Student: How does a small helical binder grip a surface where methionines and other greasy side chains lie beside charged glutamates? The target is the dimethylamine methyltransferase corrinoid protein of an unclassified Methanosarcina, and the binder has 64 residues.

Target: MKKGPNKMADIEGLLHEIADAVISCKQEKVLEEVEKAKAELPPEEIIEKGLSAGMNQVGILFERGKLFLPHVMMAADAMTAGVKLLEESMPTGTREKKPGVIVNGTVEGDVHEIGKSIVSTMAAICWF

Starting binder: SQSELKRAAVAMIIIFILTDAILRILFKENDEDEEIVERIRKRREELKKEMQEIFEELEKAQSS

Folding the sequences together gives this model.
Amino acid sequence: MKKGPNKMADIEGLLHEIADAVISCKQEKVLEEVEKAKAELPPEEIIEKGLSAGMNQVGILFERGKLFLPHVMMAADAMTAGVKLLEESMPTGTREKKPGVIVNGTVEGDVHEIGKSIVSTMAAICWF
Amino acid sequence: SQSELKRAAVAMIIIFILTDAILRILFKENDEDEEIVERIRKRREELKKEMQEIFEELEKAQSS
């Protein structure tokens, strides 16, 4: 029953559920929630605010001794599955100037919408 | 310190996951990406080596 589109609350809930699923290492739940979210959100936002946000929270818990390495690896597997689902769903014909982050030197390559999010995430991770 | 190693390990894991996705996208989209793909794979191998060193350090700390 889809009634009255409370889009702001629905969108935040989708991102929150994705992050929680990553934190809980529930790979199938990650895929389910990512599938819902991709109809509402661009892949960059799902990666940054859902998948990577969840993995960042795993990192905080790991740093604080609340989780251990096996949990981290299982959460990583769950994130990987989510990223692959988004990759499969993206239109391949969209071309943008590369963010210039992954490839060294004078790098020119085709980078999907995912590339923008990846550049932003990697910059934040590398510099904290 | 252990906190810094734990943080670095998770950051490297995220980078590894995202660069794996980029490699798949670039490889599918352009045959000229062969050189770029190779460079990324080389950098990921270097990262894997660093991650192994960090994992060894973390396991030593947890075993004590």

Tutor: It has to bury nonpolar surface without stranding polar groups. Here, the binder's first helix supplies most of the contacts. Nothing has been made or assayed; all structures and outcomes are computed.

Student: Each step starts from the best design so far. How would you characterise A21H+I22D?

Tutor: Predicted binding is severely impaired. Binder Ala21 grazes target Val83 and Glu87, and Ile22 rests on target Ile118, but the variant cannot be placed reliably. Histidine may crowd its site, or aspartate may put a charge against nonpolar surface.

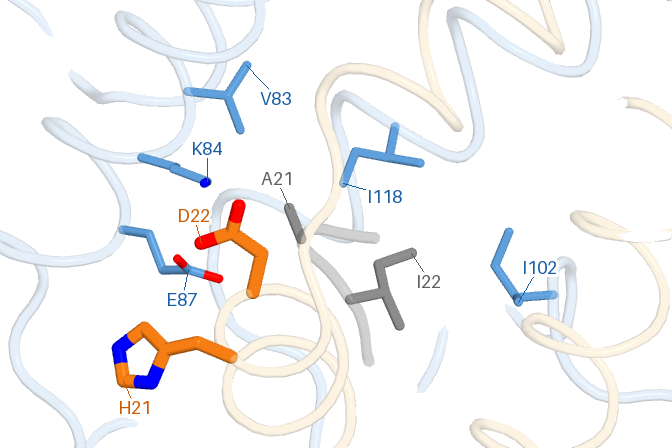
A21H+I22D near target Val83, Glu87 and Ile118, with old side chains gray, new ones orange and target residues blue. Each close-up shows one of several predicted models, with close polar atoms joined by dashes; some don't hold up in repeat predictions, and the text doesn't count them.

Student: Does I15V+L58I impair binding?

Tutor: No, predicted binding is left about intact. Val15 meets target Met122 as Ile15 does, and in the second helix Ile58 leans on target Phe62, which Leu58 only brushes. Both mutations preserve nonpolar character, but they bring no gain and are set aside.

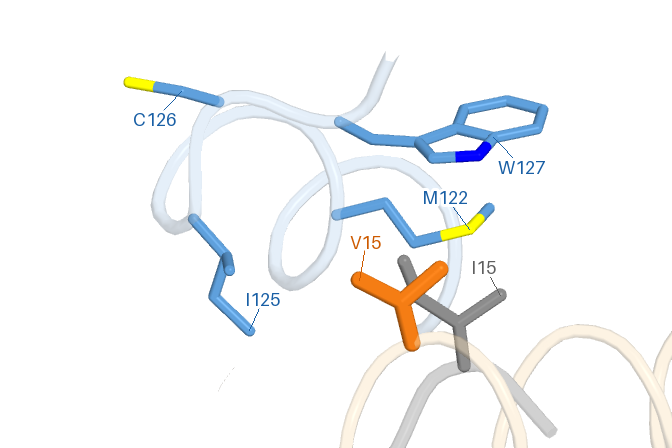
I15V beside target Met122 and Trp127.

Student: If S3R were the only difference, would binding remain the same?

Tutor: Yes, approximately, in the prediction. The pose shifts, and Arg3 touches target Glu63 as Ser3 does, without forming a salt bridge. Serine stays.

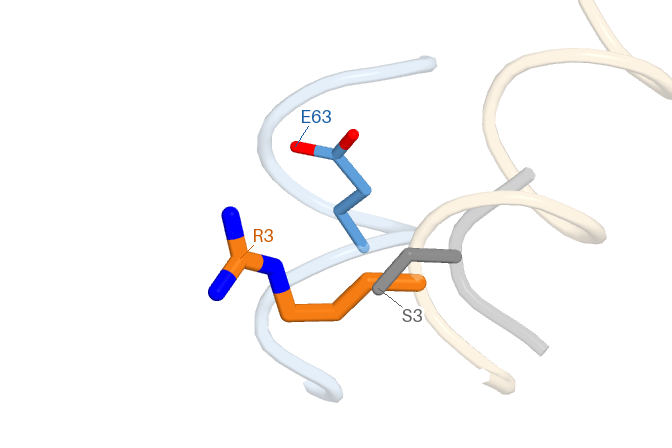
S3R beside target Glu63.

Student: How does V10F+Q62N change binding?

Tutor: It sharply erodes predicted binding, leaving no dependable pose. Binder Val10 nestles against target Met55, Gly59 and Phe62, while Gln62 has no lasting contact. A ring may be too bulky there, though the paired mutations leave that unproven.

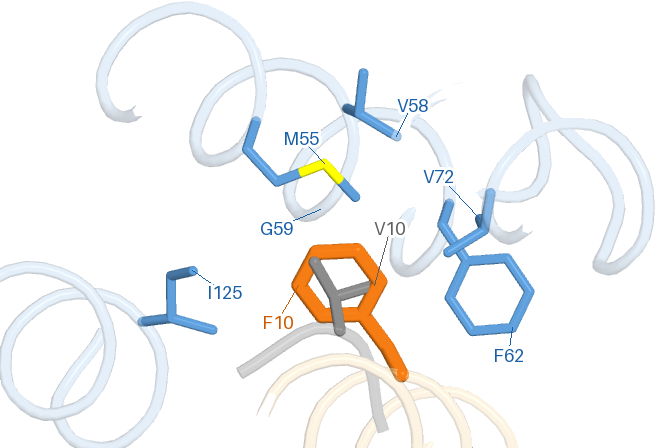
V10F among target Met55, Gly59 and Phe62.

Student: Does binding survive R7F+V10L intact?

Tutor: No, it is predicted to weaken greatly, and the binder's placement becomes uncertain. Phenylalanine cannot replace Arg7's salt bridge to target Glu63, and leucine may overfill Val10's niche. Either could be responsible.

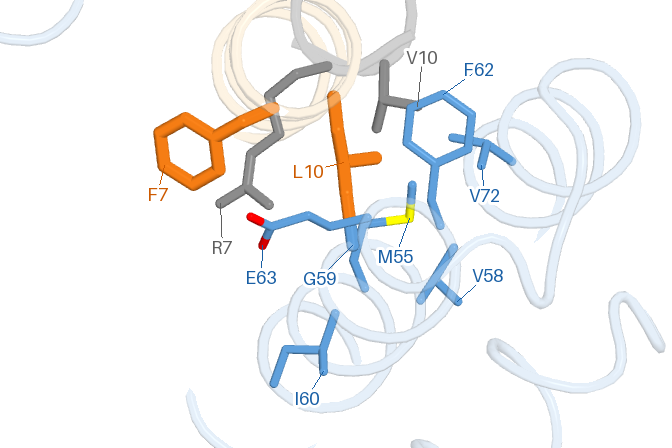
R7F+V10L near target Met55, Phe62 and Glu63.

Student: Does L26A+K28R gain or lose affinity?

Tutor: It gains predicted affinity and becomes the best design so far. Position 26 has no stable target contact before or after, and neither does Lys28. In a shifted pose, Arg28 hydrogen-bonds to the backbone of target Glu87 and Met90. Arginine's several donors suit backbone carbonyls, a plausible explanation, although Ala26 may contribute.

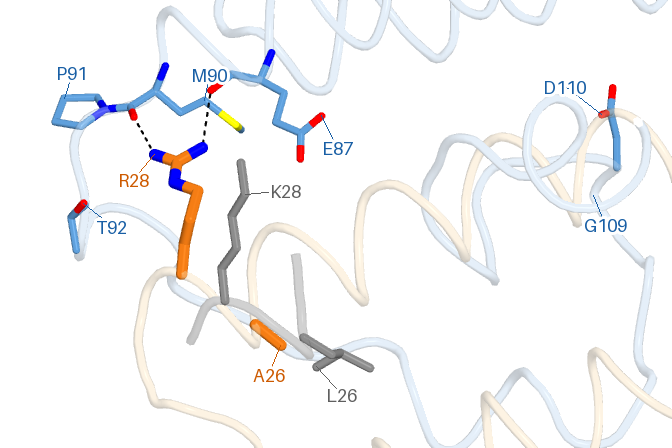
L26A+K28R near target Glu87, Met90 and Thr92.

Student: What is the outcome of F55Y?

Tutor: Predicted binding is essentially unchanged. Either ring, on the binder's second helix, lies against target Leu69, so the hydroxyl seems tolerated. The pose moves and binder Glu29 picks up target Thr92, but Phe55 is retained.

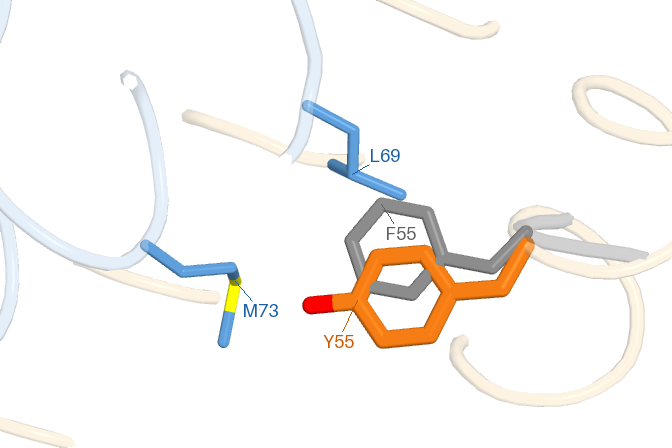
F55Y beside target Leu69 and Met73.

Student: Does I14F impair binding?

Tutor: Yes, heavily, by prediction. Binder Ile14 sits against target Met55, and with phenylalanine no convincing pose emerges. Both are hydrophobic, so the rigid ring's size or shape is the likely trouble.

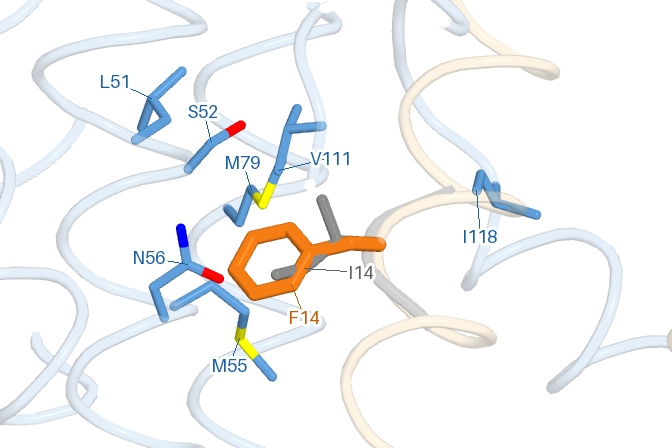
I14F near target Met55 and Met79.

Student: With only K6F+I36N changed, would binding remain the same?

Tutor: No, it is expected to fall steeply, with no settled pose. Binder Lys6 lies along target Phe62 and Glu63 and hydrogen-bonds to the Phe62 backbone, which a phenylalanine side chain cannot do. Ile36 has no regular target contact, but asparagine there might unsettle the binder's fold.

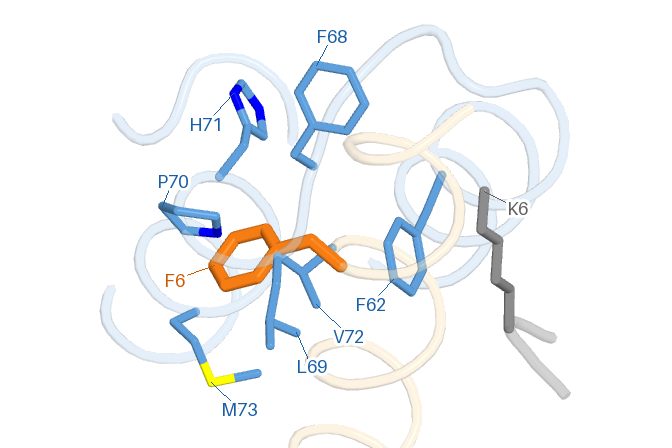
K6F near target Phe62, Phe68 and Leu69.

Student: What does T19A+I40V do to binding?

Tutor: It boosts predicted binding, and both mutations carry forward. Thr19 has no persistent contact at this stage, and Ala19 only skims target Met122. Position 40 has none either way. As the pose shifts, binder Ile17 gains target Val83, while Ser3 and Arg24 stop packing on target Glu63 and Glu87, respectively. These contacts don't clearly explain the gain.

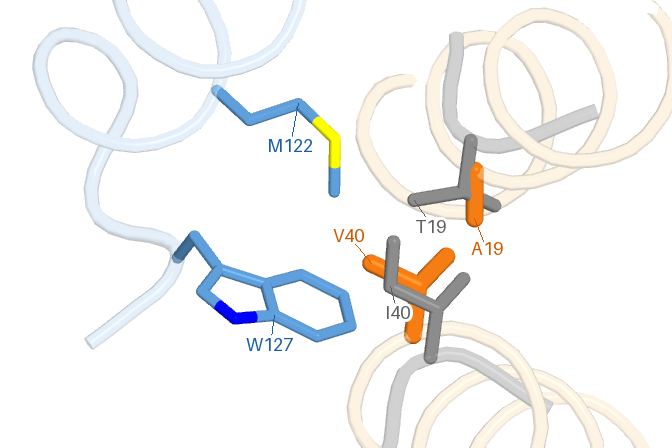
T19A+I40V, with target Met122 and Trp127.

Student: Does binding hold up under I17Y+F55Y?

Tutor: No, modelled binding weakens drastically and no pose is trustworthy. Binder Ile17 fits against target Ala76, Met79 and Val83, and Phe55 against target Leu69. Since F55Y alone is neutral in an earlier design, suspicion falls on Tyr17, perhaps too large and polar for that patch.

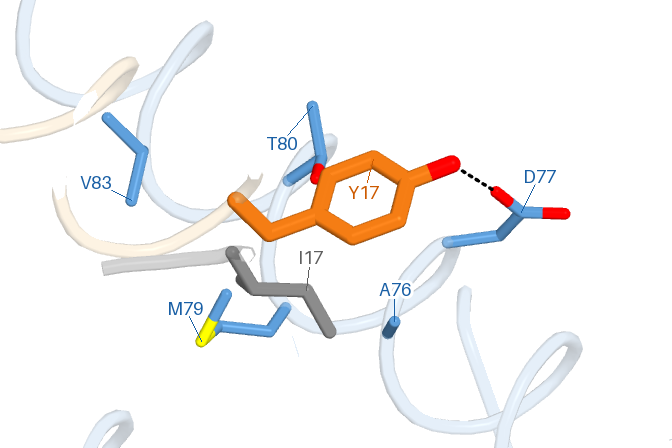
I17Y near target Ala76, Met79 and Val83.

Student: Is affinity gained or lost with I15N+Q62E?

Tutor: Gained, in the prediction, making this the best design so far. Binder residue 15 trades target Trp127 for Cys126, and residue 62 still lacks a consistent contact. Binder Ile17, Ala21 and Ile22 lose target Val83, Glu87 and Ile118, respectively. The contacts leave the gain unexplained, and neither mutation can take sole credit.

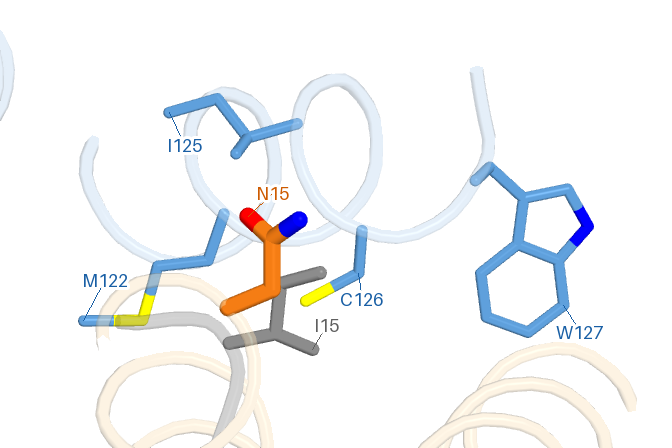
I15N beside target Cys126 and Trp127.

Student: How would you characterise V10S?

Tutor: Computed binding is badly impaired. Ser10 loses target Met55 and scarcely reaches Gly59 and Phe62. Binder Ile13 and Ile14 pick up target Met55 and Asn56, respectively, without compensating. Together with the variants carrying phenylalanine or leucine here, this suggests a niche needing both valine's size and its nonpolar surface.

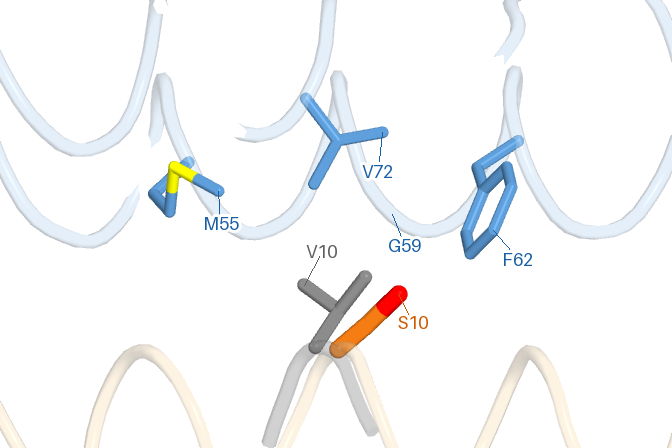
V10S among target Met55, Gly59 and Phe62.

Student: Does A9F impair binding?

Tutor: No, it improves predicted binding and is kept. Binder Ala9 makes no sustained contact, whereas Phe9 reaches target Leu69 and Met73, probably covering spare hydrophobic surface. Binder Ile13, Ile17 and Leu58 also gain target Met55, Val83 and Leu69, respectively.

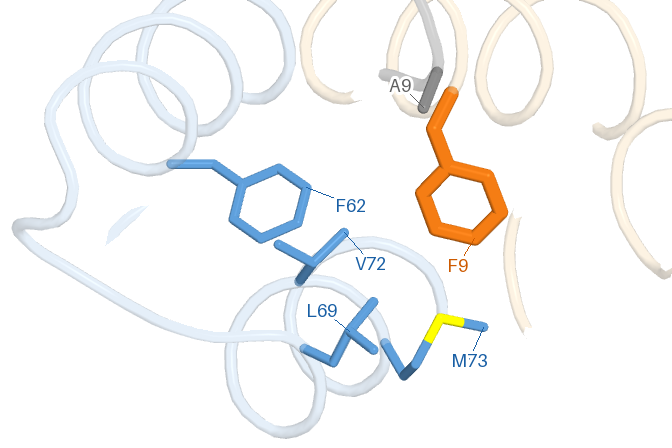
A9F beside target Leu69 and Met73.

Student: Would binding stay the same with L47M+L58V?

Tutor: No, it is predicted to drop a long way. Binder position 47 has no firm target contact in either form, and Val58 keeps Leu58's partners, target Phe62 and Leu69. The pose shifts: binder Glu59 gains target Leu69, while Ile13 and Ile14 lose target Met55 and Met79, respectively. Altered packing within the binder may displace its first helix, but the cause is unclear.

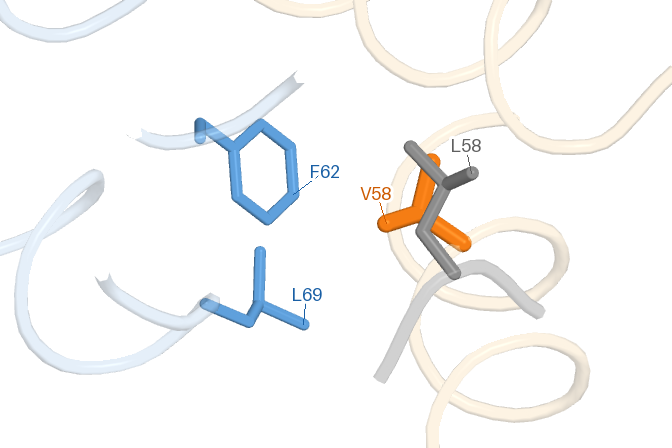
L58V beside target Phe62 and Leu69.

Student: How does R7Y+I14F affect binding?

Tutor: It strongly erodes predicted binding. Tyr7 touches target Glu63 but forfeits Arg7's salt bridge, and Phe14 keeps target Met79 while losing Met55. I14F alone is costly in an earlier design, so Tyr7's share is uncertain.

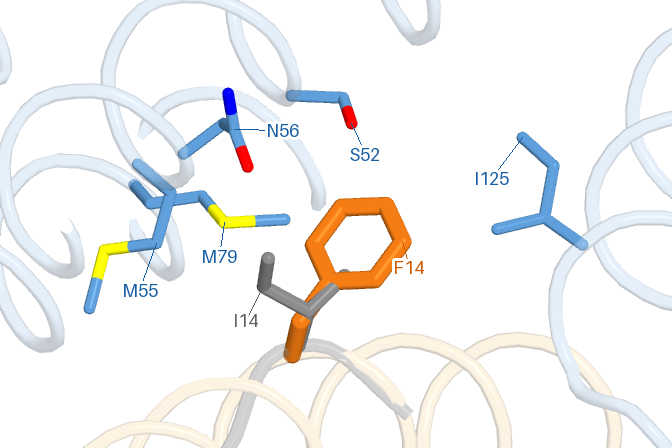
I14F near target Met55 and Met79.

Student: Which design is best overall?

Tutor: The one carrying A9F+I15N+T19A+L26A+K28R+I40V+Q62E, with a confidently modelled interface and far better predicted binding than the start.

Final binder: SQSELKRAFVAMIINFILADAILRIAFRENDEDEEIVERVRKRREELKKEMQEIFEELEKAESS

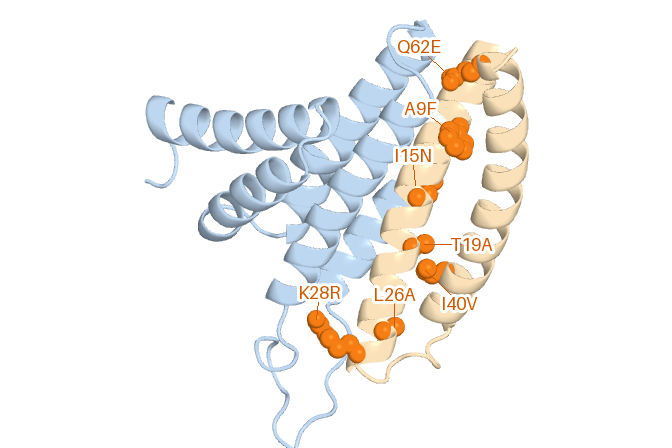
The final complex, with the target pale blue, the binder pale orange and mutated side chains as orange spheres.

Student: So what does this target want?

Tutor: The predictions favor an aliphatic stripe on the binder's first helix: Val10 against target Met55, Gly59 and Phe62, with Ile14, Ile17 and Leu18 around target Met79, and Ile22 on target Met122. An aromatic Phe9 extends it onto target Leu69 and Met73, supported by binder Phe55 and Leu58.

Around that stripe, they favor polar groups with partners. Binder Arg7 and Arg24 pair with target Glu63 and Glu87. In the final model, binder Lys6, Asn15, Arg28 and Glu62 hydrogen-bond to the target backbone at Phe62, Cys126, Glu87 and Met90, and Leu69.

The clearest things to avoid are serine at binder position 10 and phenylalanine at 14. On weaker evidence from paired mutations, the predictions also disfavor extra bulk at 10, 17 or 21, rings at 6 or 7, aspartate at 22 and valine at 58.